# Substitutions in a minibinder against a ParB domain protein

The target is the centromere-binding protein ParB C-terminal domain-containing protein from Actinomycetes.

Target sequence: MTGHTPPQDVQHAAQRALSWIDEGKAGKGFTDTGRNRAKELAEGAEVPLEHIHKMRQYFARHTVDRDAEGFHHGENGYPTPGRVAWDAWGGDPGETWANREKFDDAD

Starting binder sequence: LKLLKISKYTFTDSDSDDKDGSASEEYKYGNVTVTLVTNKKKKYSFALVDVNGRRLVYLFPKTGDETFERAKKQFNEAKDEISKKLQ

Computed backbone of the complex, before any changes:
């Protein structure tokens, strides 16, 4: 099984999310899958291509959360539950990483 | 740029999460990727369109019953408007 090491900025986003999760800032809809993804990314574990493709789908499904007040640093209510989950999946760096062409498996 | 009806695209992936109510279906044609997203709990749907490194989020009008069949229809109805926004 081929694994891919997440870049450090992806690891840092996930670490921030784990800290927020420990503080009780995750929303009711936050899943065990999201928690496990944050742990995997935060420790810099090698990530299988299947999980990278799941990251792509997560960011696509939740892209509208970026529009909520408090999603971005400096906004009232930061971090929103949506931001906590976003960073658990690797945050903006994770979205950039997961969408690199080298991960475009044709099948 | 002229987007095609969704029936011309190849389905390439899907995902869902029962706890947060979100689901997605991914479609590709050439250098265009259309991802249809529904959320049954938050009652919204949208298209995410990626072309040559550009990404557009297009929210569909709410219908109260957010399904992929409805999202496909809404994408087809909006594709010319979406094409203009991508220019």
């Amino acid at each position: 099984m081929t694994g891919h090491t997440p870049p450090q900025d992806v690891q840092h986003a996930a670490q921030r999310a784990l800290s927020w999760i420990d503080e009780g800032k995750a929303g009711k809809g936050f899943t065990d899958t999201g928690r496990n993804r944050a742990k995997e990314l935060a420790e810099g574990a090698e990530v299988p291509l299947e999980h990278i493709h799941k990251m792509r789908q997560y960011f696509a499904r939740h892209t509208v959360d970026r529009d909520a007040e408090g999603f971005h640093h400096g906004e009232n209510g930061y971090p929103t539950p949506g931001r906590v989950a976003w960073d658990a999946w690797g945050g903006d760096p994770g979205e950039t990483w997961a969408n690199r062409e080298k991960f475009d498996d044709a099948d | 740029l002229k987007l095609l009806k969704i029936s011309k695209y190849t389905f390439t992936d899907s995902d869902s999460d029962d706890k947060d109510g979100s689901a997605s279906e991914e479609y590709k044609y050439g250098n265009v990727t259309v991802t249809l997203v529904t959320n049954k709990k938050k009652k919204y749907s949208f298209a995410l369109v990626d072309v040559n490194g550009r990404r557009l989020v297009y929210l569909f009008p709410k219908t109260g019953d957010e399904t992929f069949e409805r999202a496909k229809k809404q994408f087809n109805e909006a594709k010319d408007e979406i094409s203009k926004k991508l220019q």

All structures and binding effects here are computed predictions, untested by experiment.

## Step 1: D15->N and V57->P

Should the binder carrying D15->N and V57->P be considered a gain-of-binding variant?

Result: No, it is predicted to lose binding. Binder D15, on strand 1, forms salt bridges with target K54 and R61, while binder V57, on strand 5, rests against target T63. The variant cannot be placed reliably. Asparagine removes the charge and proline tends to disrupt strands, so either could be responsible. The starting design remains the parent, the best design so far.

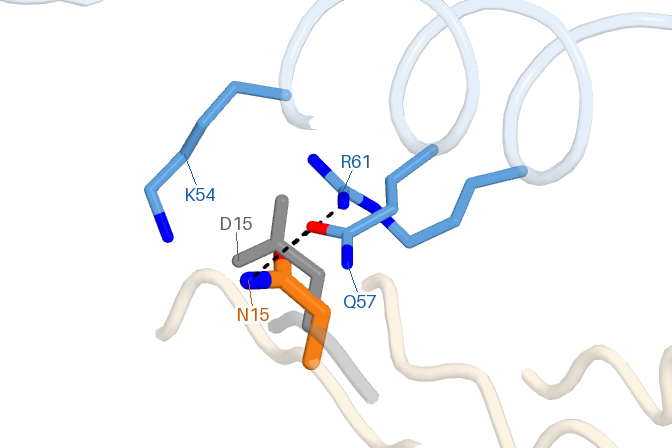
Binder D15->N beside target K54, Q57 and R61, with the old side chain gray, the new one orange and target residues blue. Dashes in these pictures mark polar contacts in a single prediction; the discussion ignores those that don't recur across predictions.

## Step 2: D15->Q and S22->A

Do D15->Q and S22->A improve complementarity at the interface?

Result: No, predicted binding worsens sharply. Binder S22, on strand 2, hydrogen-bonds to target R61, which also pairs with binder D15. Alanine lacks the hydroxyl and glutamine the charge, so both may weaken the hold on that arginine, although the new contacts are uncertain.

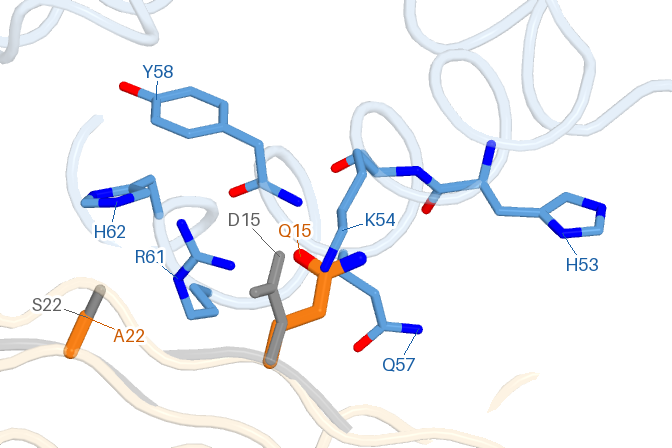
D15->Q and S22->A, overlaid on the parent's pose near target K54, Q57, R61 and H62.

## Step 3: A23->S and S24->Q

Do A23->S and S24->Q improve predicted affinity for the target?

Result: No, predicted affinity drops steeply. On strand 2, binder A23 only grazes target R61, whereas binder S24 lies against it and hydrogen-bonds to target Q57. No dependable arrangement emerges for the variant. Glutamine may be too long here, but its effect is not isolated.

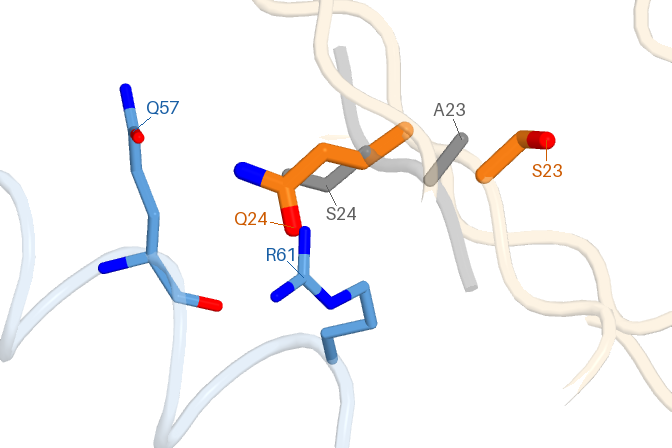
S24->Q and A23->S with target Q57 and R61.

## Step 4: D15->E and K42->A

Do D15->E and K42->A damage the interface?

Result: Yes, binding is expected to suffer badly, and the binder's placement becomes uncertain. Glutamate keeps the charge facing target K54 and R61, but its extra length may misalign the salt bridges. Alanine cannot reproduce the salt bridge from binder loop residue K42 to target D65. Either change could contribute.

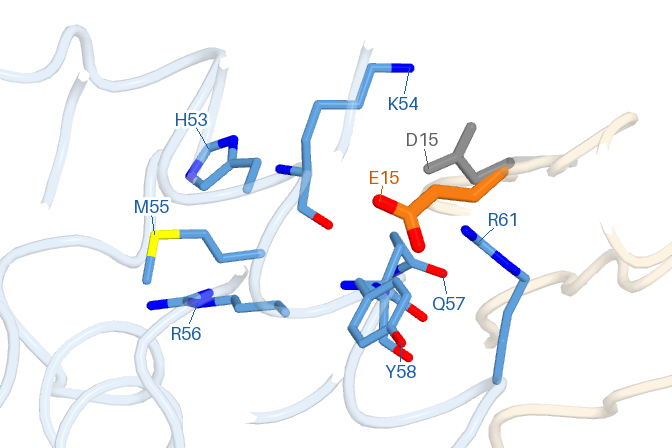
D15->E, overlaid on the parent's pose near target K54, Q57 and R61.

## Step 5: F46->H

In the computational model, does F46->H tighten or loosen the complex?

Result: Neither; modelled binding is about the same. Binder F46, on strand 4, sits against target T63 and V64. Histidine keeps those contacts and adds a hydrogen bond to the backbone of target A60, while binder D20 settles against target H62. The cost of burying a more polar ring may offset these additions. The parent keeps F46.

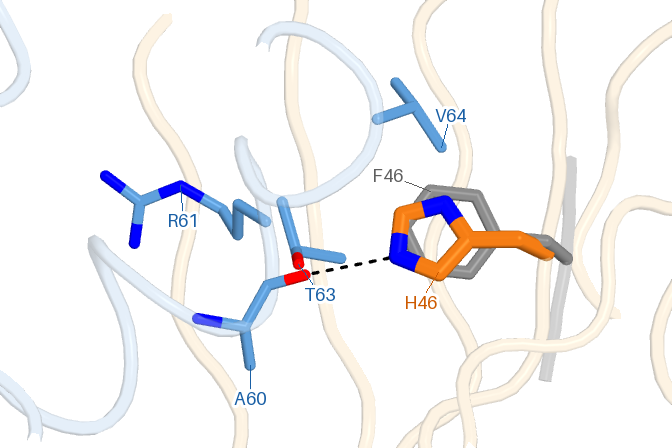
F46->H with target A60, R61, T63 and V64.

## Step 6: K5->P

Does K5->P favour binding or disfavour it?

Result: It favours predicted binding and is carried into the new parent. Neither residue at this binder loop position makes a lasting target contact. Elsewhere, binder K42 loses its salt bridge to target D65, and binder V57 leaves target T63. Proline might stiffen the loop, but the contacts do not explain the gain.

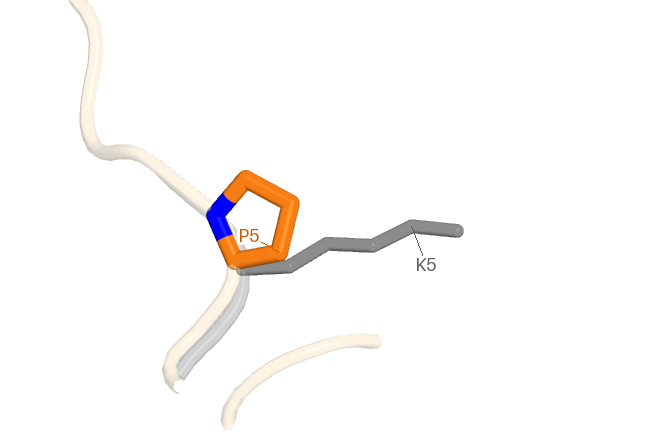
K5->P, with no target residue near enough to draw.

## Step 7: V37->Y and L48->M

Do V37->Y and L48->M make a gain-of-binding variant?

Result: No, a large loss of binding is predicted. Binder V37, on strand 3, leans on target R61, and binder L48, on strand 4, meets target A60. The variant has no trustworthy placement. A bulky ring or a longer, flexible chain could upset the close fit against the target helix.

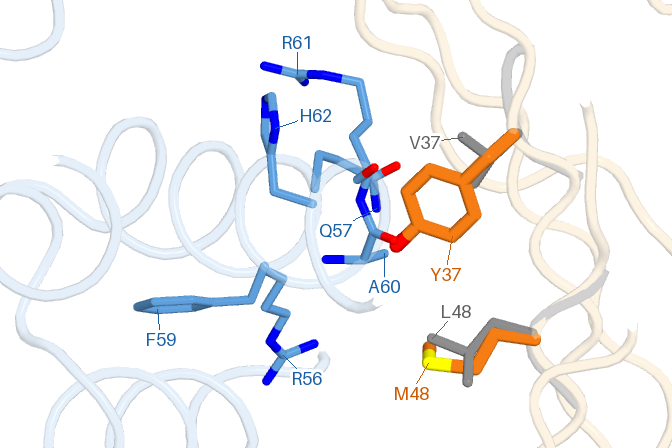
V37->Y and L48->M, overlaid on the parent's pose near target Q57, A60 and R61.

## Step 8: L48->I

Does L48->I improve complementarity with the target?

Result: No, modelled binding worsens greatly. Isoleucine still touches target A60, and binder K42 regains its salt bridge to target D65, but binder D13 loses contact with target Q57. Branching closer to the backbone may shift how the sheet lies on the target.

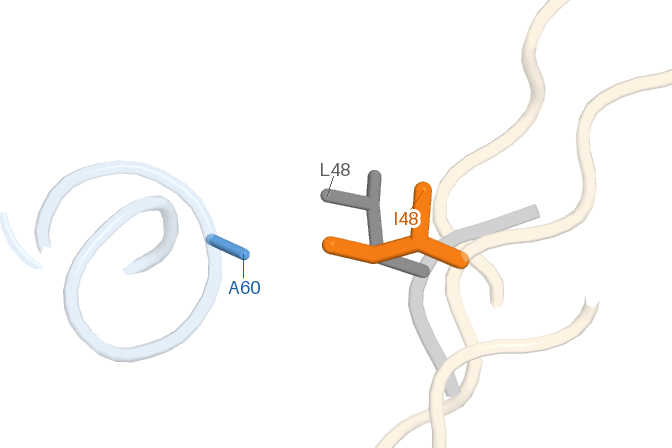
L48->I with target A60.

## Step 9: S22->D

Does S22->D raise the binder's computed affinity?

Result: No, computed affinity falls sharply. A negative charge might seem a good partner for target R61, yet the serine's hydrogen bond and close contact give way to an uncertain complex. Aspartate may be too large here, or be repelled by binder D15 and D20.

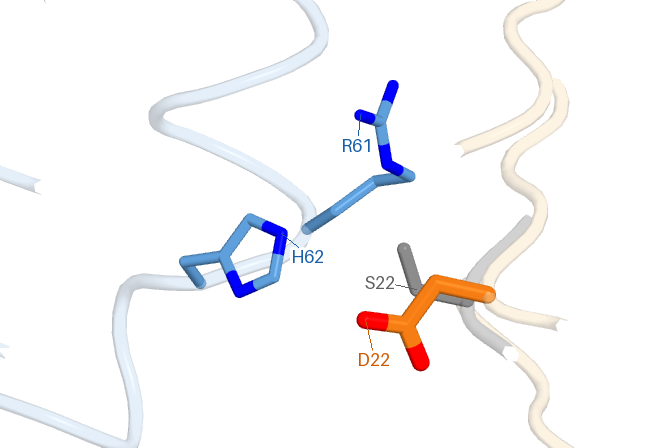
S22->D, overlaid on the parent's pose near target R61 and H62.

## Step 10: L59->A and A78->S

Do L59->A and A78->S damage the interface?

Result: No, they are predicted to benefit binding, and both join the parent. Binder L59, on strand 5, only brushes target V64, and alanine makes no persistent contact. Position 78, in the binder's helix, has none before or after. Binder K19 trades its contact with target T31 for a hydrogen bond to the backbone of target K28. The benefit may be indirect, and neither substitution can be credited alone.

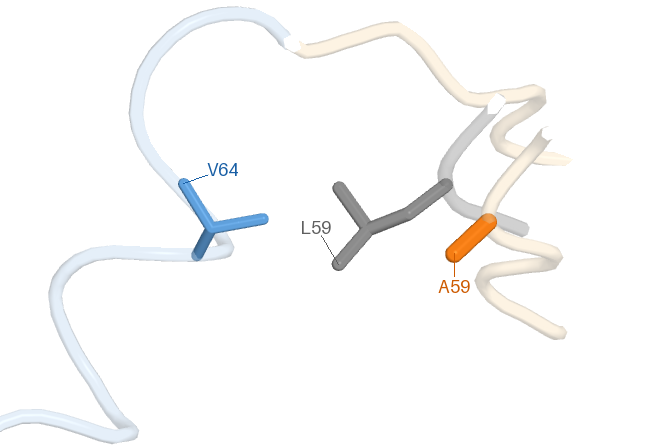
L59->A with target V64.

## Step 11: V37->Y

In the model, does V37->Y alone tighten or loosen the complex?

Result: It loosens the modelled complex greatly. Valine fits against target R61, whereas tyrosine leaves the binder without a reliable position. This substitution from step 7 is thus harmful without L48->M, probably because the ring has too little room.

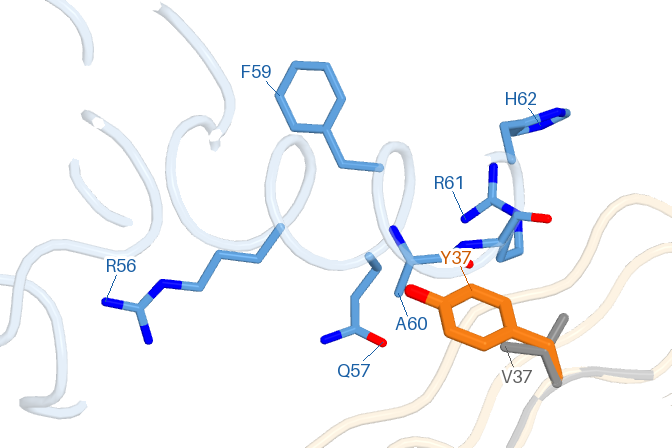
V37->Y, overlaid on the parent's pose near target Q57, A60 and R61.

## Step 12: K28->R

Does K28->R in the binder favour binding or disfavour it?

Result: It favours computed binding and becomes part of the parent. At this strand 2 position, both lysine and arginine form a salt bridge with target D104 and lie near the like-charged target R56. Binder K19 loses its hydrogen bond to the backbone of target K28. Arginine's broad charged group may pair better with the aspartate, but the contacts alone do not account for the gain.

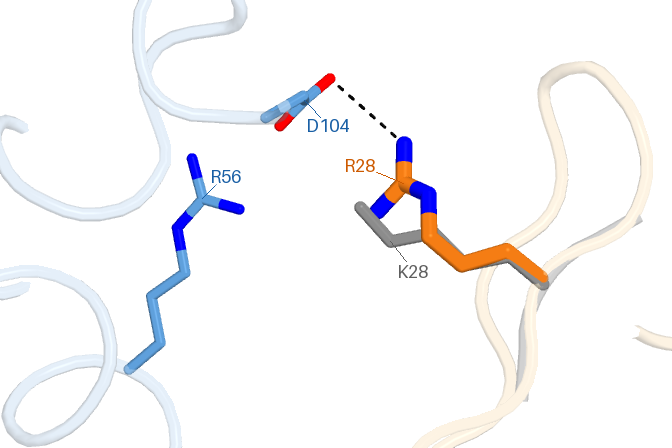
Binder K28->R with target R56 and D104.

## Step 13: D13->N and L48->Y

Should D13->N with L48->Y count as a gain-of-binding variant?

Result: No, it is predicted to bind far less well. Binder D13, on strand 1, contacts target Q57, and binder L48 contacts target A60; their replacements cannot be located with confidence. Tyrosine may crowd the target helix, though the lost charge could also matter.

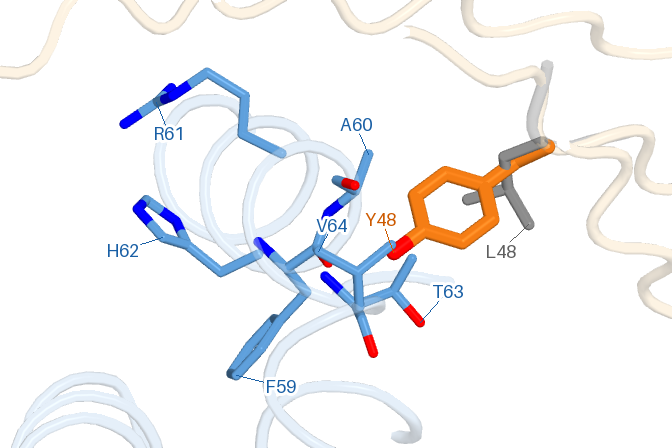
L48->Y, overlaid on the parent's pose near target A60, T63 and V64.

## Step 14: D13->K

Does D13->K make the interface more complementary?

Result: No, predicted binding becomes much worse. Aspartate rests against target Q57, while the lysine variant finds no convincing fit. A long, positive side chain may be unwelcome on a target face that already carries K54 and R61.

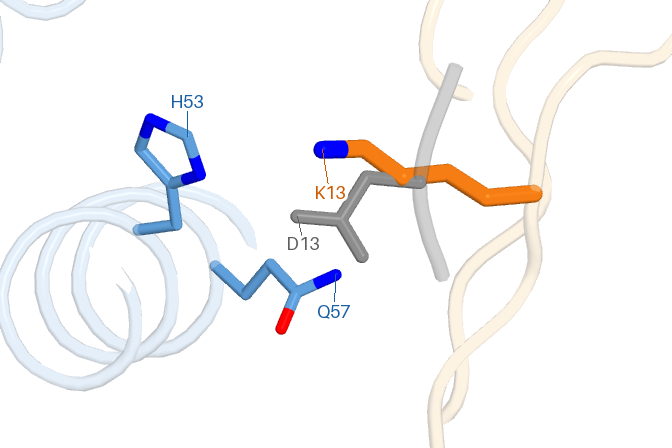
D13->K with target H53 and Q57.

## Step 15: D13->L

Does D13->L improve the expected affinity?

Result: No, expected affinity drops a long way. Leucine keeps the contact with target Q57 and reaches target H53, and binder R28 nestles against target D104. These added contacts do not explain the loss. Every replacement of binder D13 removes its negative charge, which suggests that the charge matters even without a salt bridge.

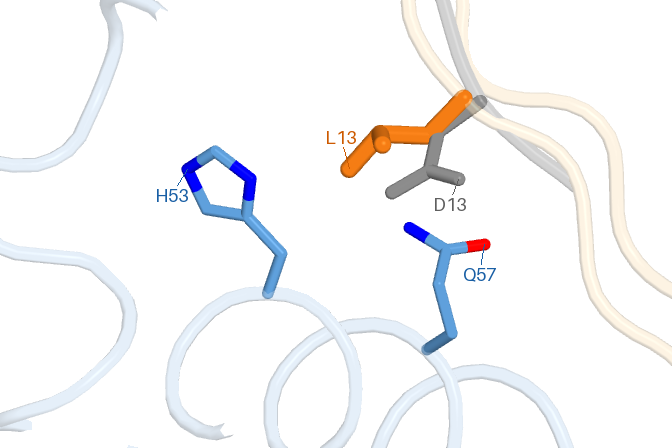
D13->L with target H53 and Q57.

## Step 16: S24->E

Does S24->E harm the interface with the target?

Result: Yes, binding is predicted to suffer severely. Serine hydrogen-bonds to target Q57 and lies against target R61, but the glutamate variant's arrangement is unresolved. Together with glutamine in step 3, this suggests that a long side chain fits poorly here, even when its charge complements the arginine.

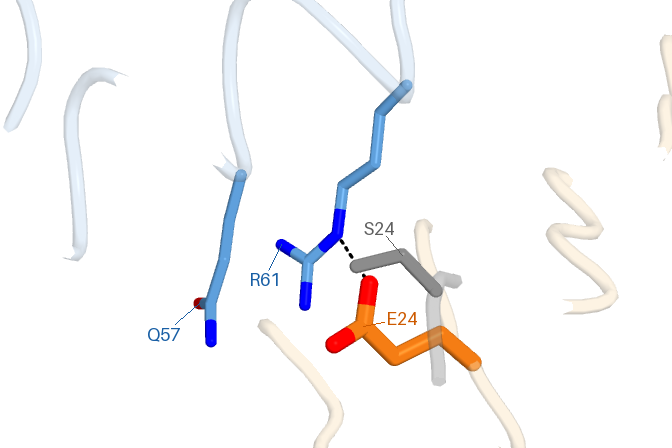
S24->E with target Q57 and R61.

## Step 17: K19->R and A23->V

In the model, do K19->R and A23->V tighten or loosen the complex?

Result: They loosen the modelled complex greatly. Binder K19 reaches from a loop to target G29, and binder A23 skims target R61. Both replacements add bulk, but without a dependable structure for the variant, the cause remains open.

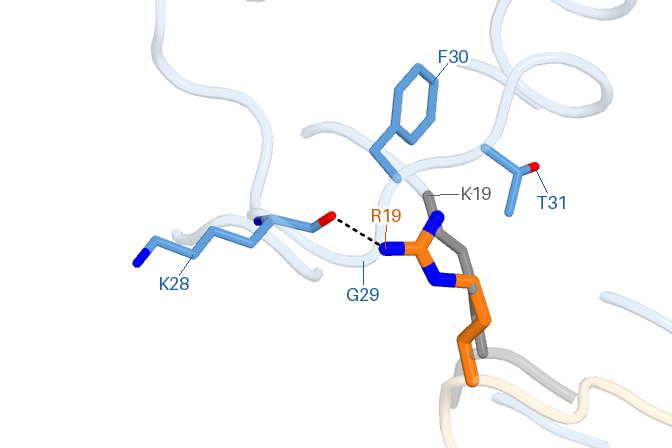
K19->R with target K28, G29, F30 and T31.

## The resulting design

The best design overall is the parent from step 12, carrying K5->P, K28->R, L59->A and A78->S. It is predicted to bind far better than the start, and its interface is modelled with confidence.

Final binder sequence: LKLLPISKYTFTDSDSDDKDGSASEEYRYGNVTVTLVTNKKKKYSFALVDVNGRRLVYAFPKTGDETFERAKKQFNESKDEISKKLQ

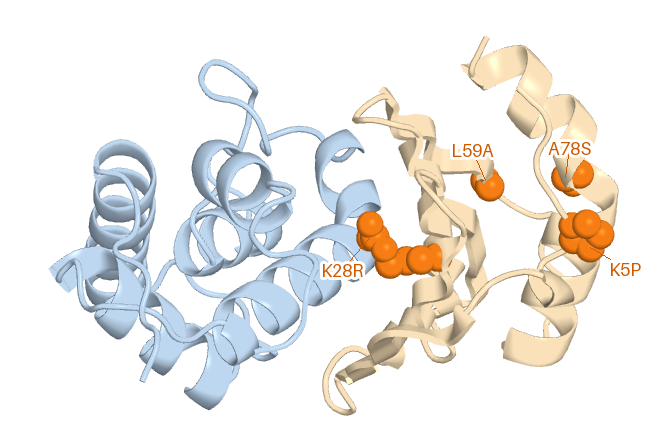
The whole final complex, with the target pale blue, the binder pale orange and side chains that differ from the start as orange spheres.

## What this target wants from a binder

The predictions favour a sheet lying closely against the helical target surface from K54 to V64, with short polar side chains around target Q57 and R61. Binder D15 supplies a negative charge for target K54 and R61, and binder D13 appears to need its charge too. Small serines suit binder positions 22 and 24, hydrogen-bonding to target R61 and Q57 respectively. Binder E26 and D20, never varied, add hydrogen bonds to target Q57 and H62.

Beside this polar patch, the models favour valine at binder position 37, against target A60 and R61, and leucine at 48, against target A60. A ring at binder position 46, phenylalanine or histidine, covers target T63 and V64. Binder R28 and R55 pair with target D104 and E95, and arginine is preferred to lysine at 28.

The predicted gains come from that conservative exchange and from positions with little or no target contact. The predictions argue against removing the negative charges on binder strand 1, lengthening its serines at 22 and 24, putting a large ring at 37, or reshaping the leucine at 48.